Client: The site on my target, a head-tail adaptor protein, features a glutamate flanked by glycines where a strand runs into a loop. How does my nanobody meet it?

Target: MARLKEKHLPHRVDIVRLLGEGGEGELWSDPDTERPAYVEQKSRLVVDRRSTSSTSGQEITSTMFVVLLPTDDVQPRSRVTVFKGTPRERTAEVIDSAWFDYNARTPNHVELYLA

Starting nanobody: QVQLVESGGGPVEAGGSLRLSCAASGRDIDNYLIAWFRQAPGKEREFLSVLSMRYGVTSIADSVKGRFTMSRDPAKITVYLQMNGLKPEDTAVYYCAAIKTKSDLYFDKAEEYDDWGQGTQVTVSS

The two are predicted to dock like this:
Amino acid sequence: MARLKEKHLPHRVDIVRLLGEGGEGELWSDPDTERPAYVEQKSRLVVDRRSTSSTSGQEITSTMFVVLLPTDDVQPRSRVTVFKGTPRERTAEVIDSAWFDYNARTPNHVELYLA
Amino acid sequence: QVQLVESGGGPVEAGGSLRLSCAASGRDIDNYLIAWFRQAPGKEREFLSVLSMRYGVTSIADSVKGRFTMSRDPAKITVYLQMNGLKPEDTAVYYCAAIKTKSDLYFDKAEEYDDWGQGTQVTVSS
Repeated sequence: MARLKEKHLPHRVDIVRLLGEGGEGELWSDPDTERPAYVEQKSRLVVDRRSTSSTSGQEITSTMFVVLLPTDDVQPRSRVTVFKGTPRERTAEVIDSAWFDYNARTPNHVELYLA
Repeated sequence: QVQLVESGGGPVEAGGSLRLSCAASGRDIDNYLIAWFRQAPGKEREFLSVLSMRYGVTSIADSVKGRFTMSRDPAKITVYLQMNGLKPEDTAVYYCAAIKTKSDLYFDKAEEYDDWGQGTQVTVSS
């Protein structure tokens, strides 16, 4: 099976992953910096998978699309910083995360839809 | 499935220290959270601390913050609970537990955890 390679992902993102929650608050990863990504500004209706959102389970508009390596595990409510170090730098919450397993010619990857 | 074995318990004088160990083994262990709980006689299991095996980040319950510290040996799959300033009310059976990470995980709820050790007794004398 073909693997998505870093050379196909020209952008870099920082990821802070939500790992769980408890009475003392959430458990967050340290920032995972400079992760290879493809970042595209596009609008698409997606189901809001964030359990704490007022729109949880409803379709909402995502404004940013991110493709990651298949080894990246990023849950809804995690935070992604795009275009770091530029005037367009933005940190957004993950609305939905999906794993895609295509055929042998199209590598597996992770897709994120950001708020 | 994760296999968990606690050790390091025993009697200790009030004000003393103990270091508990949890040897964790299993497939895909990096995708687990490991937590310490304790159960005093007649009480429910009480959450103490949690550690991410992949990221090493921890959370600790307010009731023991400043006295207890959770850590991990990065070269090994062993996690530790360092307990300082022990009091008689810390007397309990101490358990480590494991849960594979997932969405909407409540790491301080014992019922979330699939795998448990057999426990190690800590007895703090006054």

Consultant: The structures and binding effects here are all computed predictions, with nothing measured experimentally. Numbering each chain sequentially, without an antibody scheme, that glutamate is Glu21. Leu105 and Phe107, in the binder's CDR3 loop, form backbone-to-backbone hydrogen bonds with it. The binder's CDR2 loop covers target Arg17, Leu19, Leu27 and Ser29. This design is our first baseline.

Client: Suppose we change the binder's leucine 33 to isoleucine. What happens to binding?

Consultant: Probably little change at all, so the baseline stays. In CDR1, Leu33 rests against target Leu27, while isoleucine only grazes Leu19 and Leu27. Binder Val57 also loses contact with target Ser29. Neither loss appears to matter much.

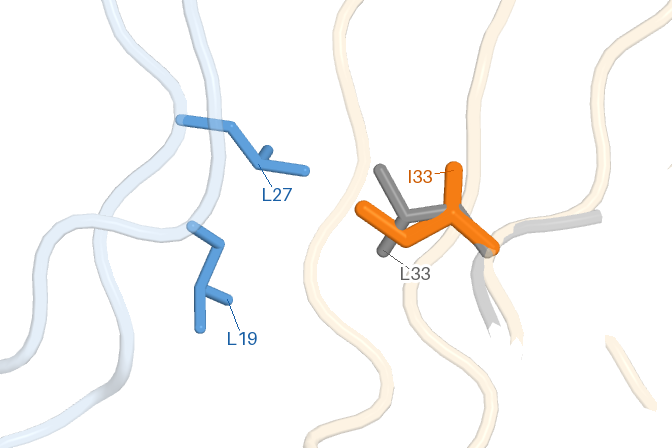
Leucine 33 to isoleucine near target Leu19 and Leu27, with the old side chain gray, the new one orange and target residues blue. Here and below, any dashes link polar atoms that lie close in one sampled model; the text counts only contacts that most of the models share.

Client: Would serine 52 to isoleucine with phenylalanine 107 to glutamine be a gain or a loss?

Consultant: A large predicted loss. Binder Ser52, in CDR2, skims target Leu19, while Phe107 lies across Gly20, Glu21, Gly22 and Leu27. The variant has no reliable modelled placement. Losing the ring is a plausible cause, but the pair cannot separate the two substitutions.

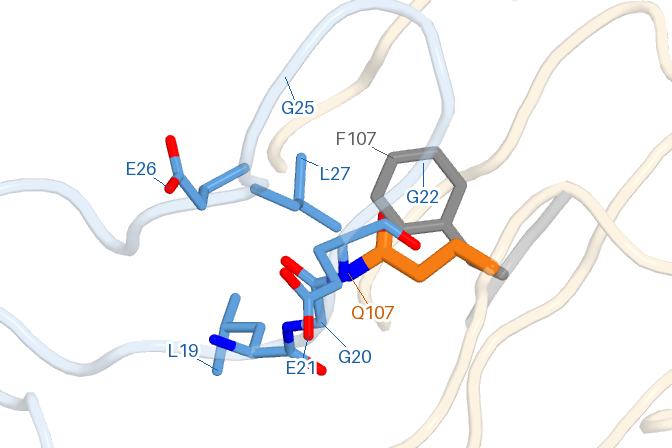
Phenylalanine 107 to glutamine, overlaid on the baseline's pose, near target Gly20, Glu21, Gly22 and Leu27.

Client: Verdict on valine 57 to phenylalanine?

Consultant: Strongly detrimental, by prediction. This CDR2 valine sits against target Leu27 and Ser29, and with phenylalanine the binder finds no dependable position. I infer that the space is too tight for a rigid ring.

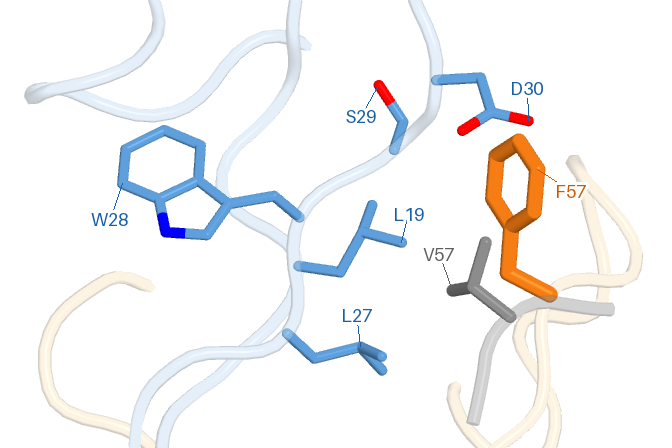
Valine 57 to phenylalanine, with target Leu19, Leu27, Trp28, Ser29 and Asp30.

Client: Is serine 103 to asparagine an upgrade over the baseline?

Consultant: Yes, it's a predicted upgrade, and it becomes the baseline. In CDR3, Ser103 hydrogen-bonds to target Gln75 through both side chain and backbone. Asparagine keeps the backbone bond, trades the other for one to the backbone of target Arg49, and nestles against Pro76. Its longer amide seems to reach partners that serine cannot.

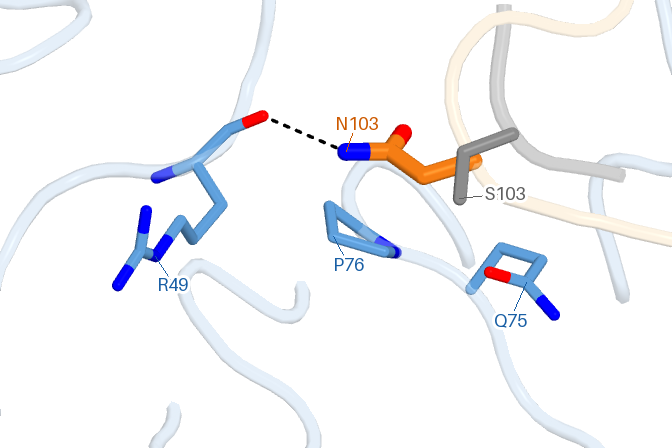
Serine 103 to asparagine, with target Arg49, Gln75 and Pro76.

Client: Does the tyrosine 106 to serine variant bind more tightly or more loosely than the baseline?

Consultant: Neither; it is expected to bind about as well, so tyrosine stays. The CDR3 ring leans on target Glu21, which serine hardly reaches, and binder Asp108 now sits near the like-charged target Glu24. The ring's packing appears dispensable.

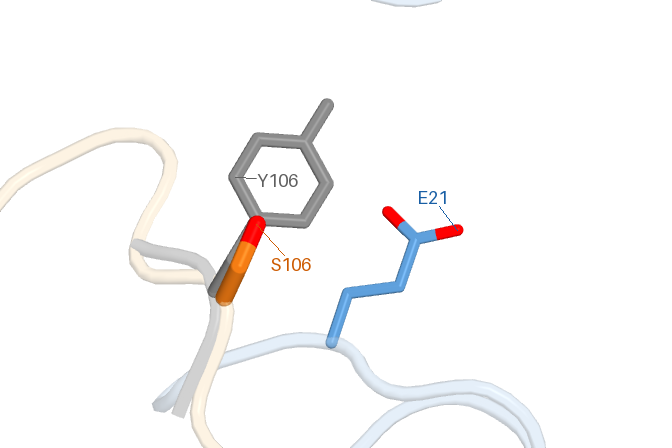
Tyrosine 106 to serine beside target Glu21.

Client: Suppose we introduce serine 52 to leucine and tyrosine 106 to lysine. What happens?

Consultant: Binding would probably weaken sharply. Leucine presses on target Leu19, and lysine adds a salt bridge to Glu21 while still packing there. But binder Leu33 loses target Leu27, and binder Tyr55 loses its packing against Arg17 and Leu19. Bulk at 52 may displace its neighbours, outweighing the new contacts.

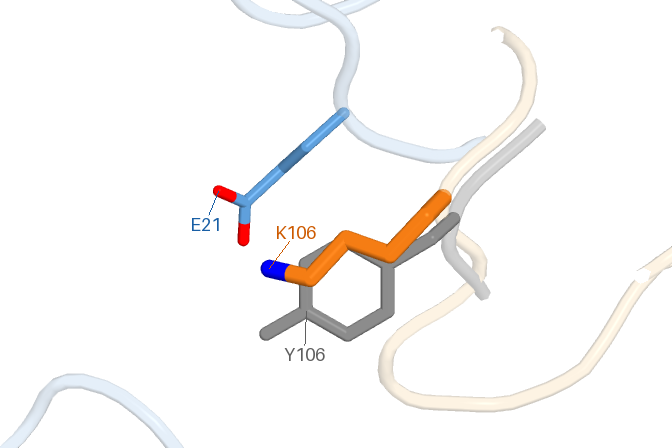
Tyrosine 106 to lysine beside target Glu21.

Client: Would valine 57 to arginine plus aspartate 108 to asparagine be a gain or a loss?

Consultant: A loss, as modelled. Arginine exchanges packing against target Leu27 for a salt bridge with Asp30. In CDR3, residue 108 stays against target Gly22, but its hydrogen bond moves from the backbone of Gly23 to that of Gly22. Binder Asp62 and Asn103 gain contacts with target Glu24 and Gln75 respectively, while Tyr55 stops packing against Arg17. Either substitution could be responsible.

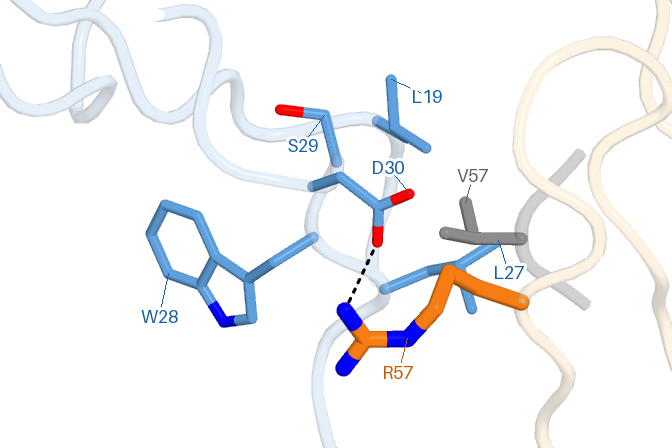
Valine 57 to arginine, with target Leu27, Ser29 and Asp30.

Client: Verdict on valine 50 to tyrosine together with aspartate 108 to arginine?

Consultant: Severely detrimental in the prediction, with no trustworthy bound arrangement. Val50, in CDR2, just brushes target Leu27, and Asp108 sits against the glycine-rich loop. Both replacements are much larger and one reverses a charge, so crowding or electrostatics could be at fault.

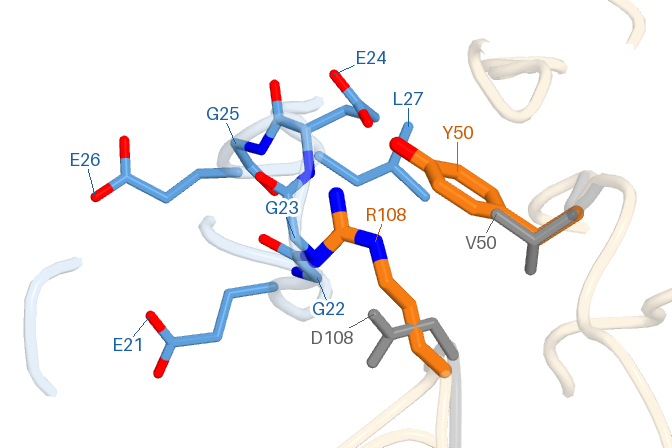
Valine 50 to tyrosine and aspartate 108 to arginine, overlaid on the baseline's pose, along target Glu21 through Leu27.

Client: Is serine 52 to leucine with lysine 102 to glutamine an upgrade?

Consultant: No, it's a steep computed downgrade, and the binder's placement becomes uncertain. Ser52 and CDR3's Lys102 make only glancing contact with target Leu19 and Gln75 respectively, which explains little. Every trial enlarging residue 52 fares badly, suggesting limited room, though each includes a second substitution.

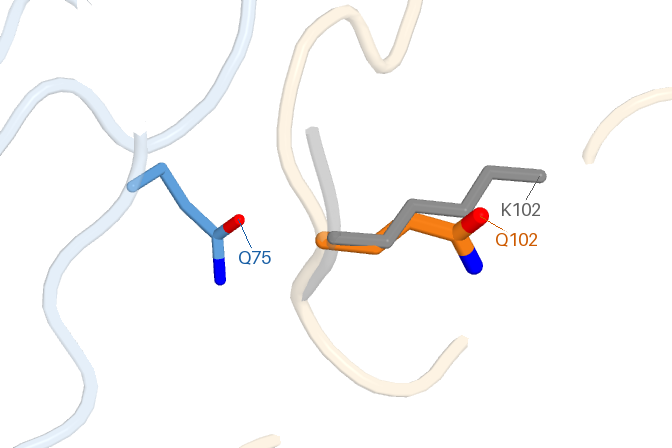
Lysine 102 to glutamine, overlaid on the baseline's pose, near target Gln75.

Client: Does phenylalanine 107 to alanine make binding tighter or looser?

Consultant: Far looser, by prediction, and no convincing complex emerges. Alanine could still offer its backbone to target Glu21, but its methyl group cannot cover Gly20, Gly22 and Leu27. Glycines leave the backbone exposed, which probably makes a good bed for a flat ring.

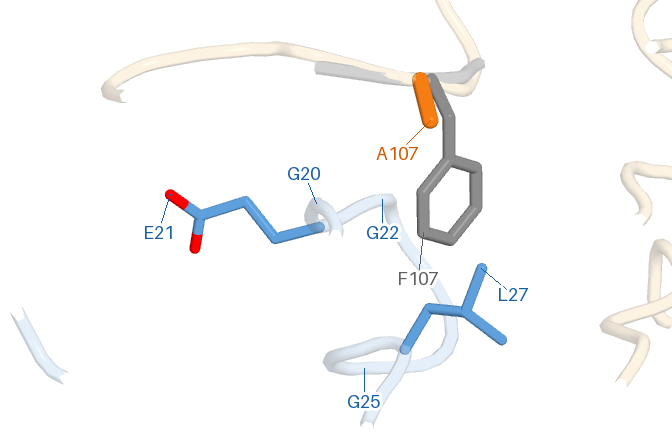
Phenylalanine 107 to alanine, overlaid on the baseline's pose, near target Gly20, Glu21, Gly22 and Leu27.

Client: Suppose we change phenylalanine 107 to histidine. What then?

Consultant: Binding would probably weaken greatly, again without a reliable placement. Histidine is flat and aromatic, but smaller and more polar. The patch formed by target Leu27 and the glycines apparently needs phenylalanine's size or hydrophobicity as well as its shape.

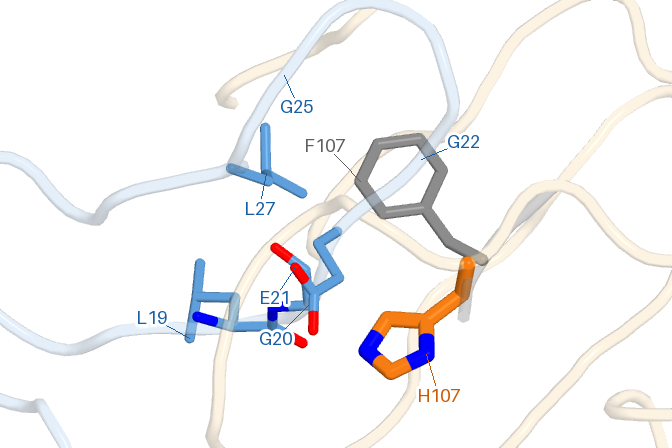
Phenylalanine 107 to histidine, overlaid on the baseline's pose, near target Leu19 through Gly22 and Leu27.

Client: Would threonine 101 to isoleucine with tyrosine 106 to arginine be a gain or a loss?

Consultant: A predicted gain, and both join Asn103 in the baseline. Thr101, in CDR3, only skims target Leu19, Asp73 and Gln75, whereas isoleucine makes hydrophobic contact with Leu19. Arginine replaces tyrosine's packing against target Glu21 with a salt bridge. Both changes suit their partners chemically, but neither is isolated, so the credit belongs to the pair.

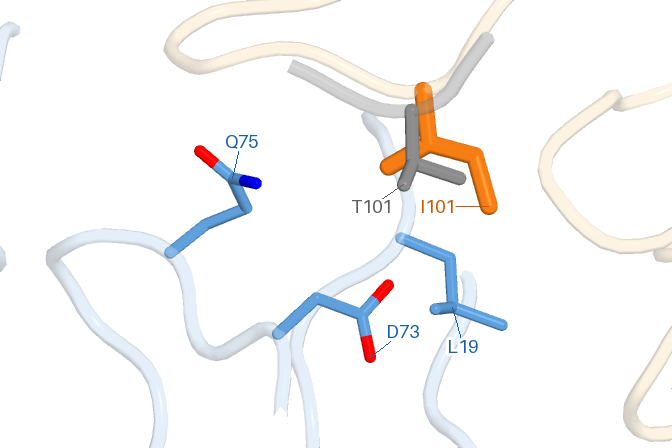
Threonine 101 to isoleucine, with target Leu19, Asp73 and Gln75.

Client: Verdict on tyrosine 55 to arginine?

Consultant: Neutral, as computed, so tyrosine stays. In the baseline, this CDR2 residue hydrogen-bonds to target Arg17 and Asp73 and lies against Arg17, Leu19 and Ser29. Arginine keeps the packing, loses those bonds and brings its positive charge near Arg17, but forms a salt bridge with Asp32. Binder Asp104 also loses packing against target Ser51. The gains and losses may roughly cancel.

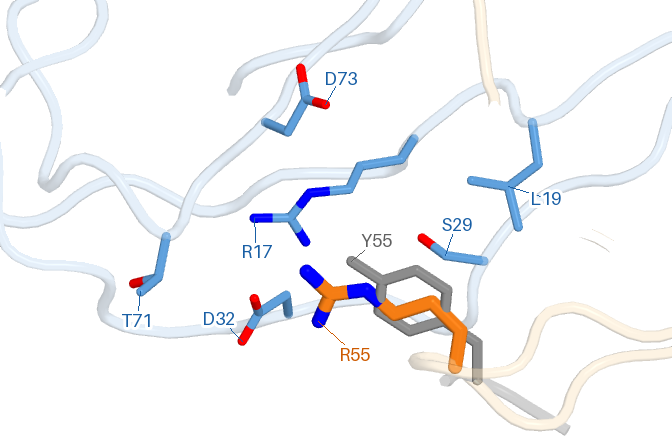
Tyrosine 55 to arginine, with target Arg17, Leu19, Ser29, Asp32 and Asp73.

Client: Is leucine 105 to arginine an upgrade?

Consultant: No, it's a predicted downgrade. Leu105 pairs its backbone with that of target Glu21, whereas arginine only grazes Gly20 and Glu21. Binder Arg106 gains packing against Glu21 and Gly22, apparently too little to compensate. The side chain at 105 may matter through how it positions the backbone.

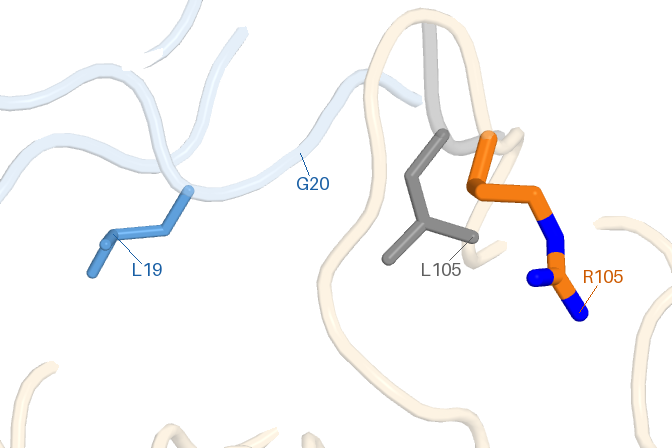
Leucine 105 to arginine near target Leu19 and Gly20.

Client: Does the aspartate 108 to leucine variant bind more tightly or more loosely?

Consultant: More loosely, the prediction says. Leucine still rests on target Gly22, but its side chain cannot hydrogen-bond to the backbone of Gly23, a likely cost. Binder Asp104 also ends up near the negative target Glu21, and framework Asp62 loses its packing against target Glu24.

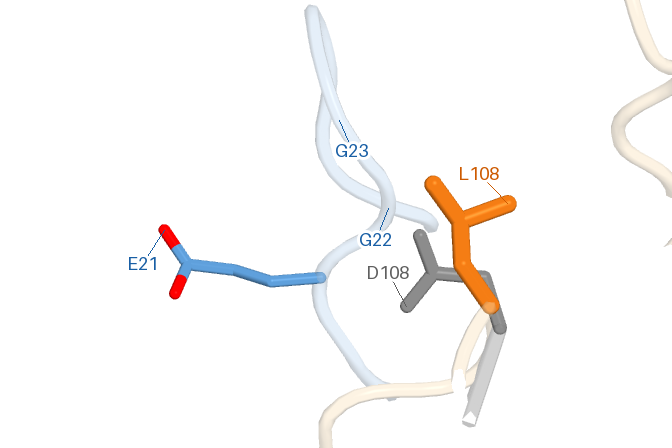
Aspartate 108 to leucine, with target Glu21, Gly22 and Gly23.

Client: Which design comes out best overall?

Consultant: The one combining serine 103 to asparagine, threonine 101 to isoleucine and tyrosine 106 to arginine. It is predicted to bind better than the start, and its interface is modelled with confidence.

Final nanobody: QVQLVESGGGPVEAGGSLRLSCAASGRDIDNYLIAWFRQAPGKEREFLSVLSMRYGVTSIADSVKGRFTMSRDPAKITVYLQMNGLKPEDTAVYYCAAIKIKNDLRFDKAEEYDDWGQGTQVTVSS

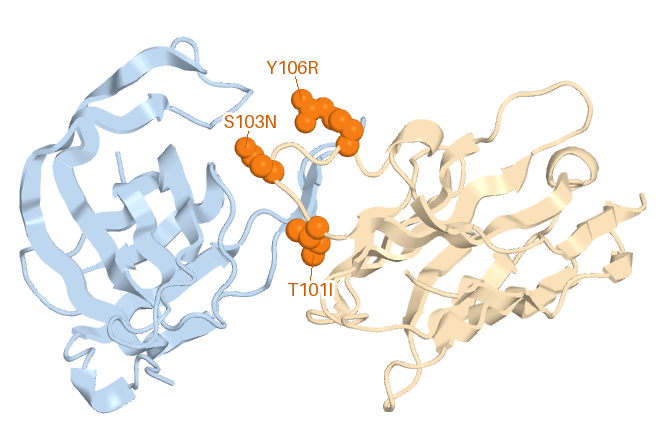
The whole final complex, with the target pale blue, the binder pale orange and the side chains that differ from the start as orange spheres.

Client: What does this target want from a binder?

Consultant: The predictions favor a CDR3 that follows the target's glycine-rich stretch: Phe107 covering the glycines and Leu27, the backbones of Leu105 and Phe107 paired with Glu21, and Asp108 hydrogen-bonded to Gly23. They also favor an amide at binder position 103 reaching target Arg49 and, as a pair, hydrophobic Ile101 against Leu19 and positive Arg106 beside Glu21. In CDR2, they favor a compact valine at 57 and probably a small residue at 52, while 55 packs with either tyrosine or arginine.

They argue against a smaller or more polar residue at 107, phenylalanine at 57, arginine at 105 and leucine at 108. They also caution against counting on a new salt bridge when it comes at the expense of existing packing or hydrogen bonds.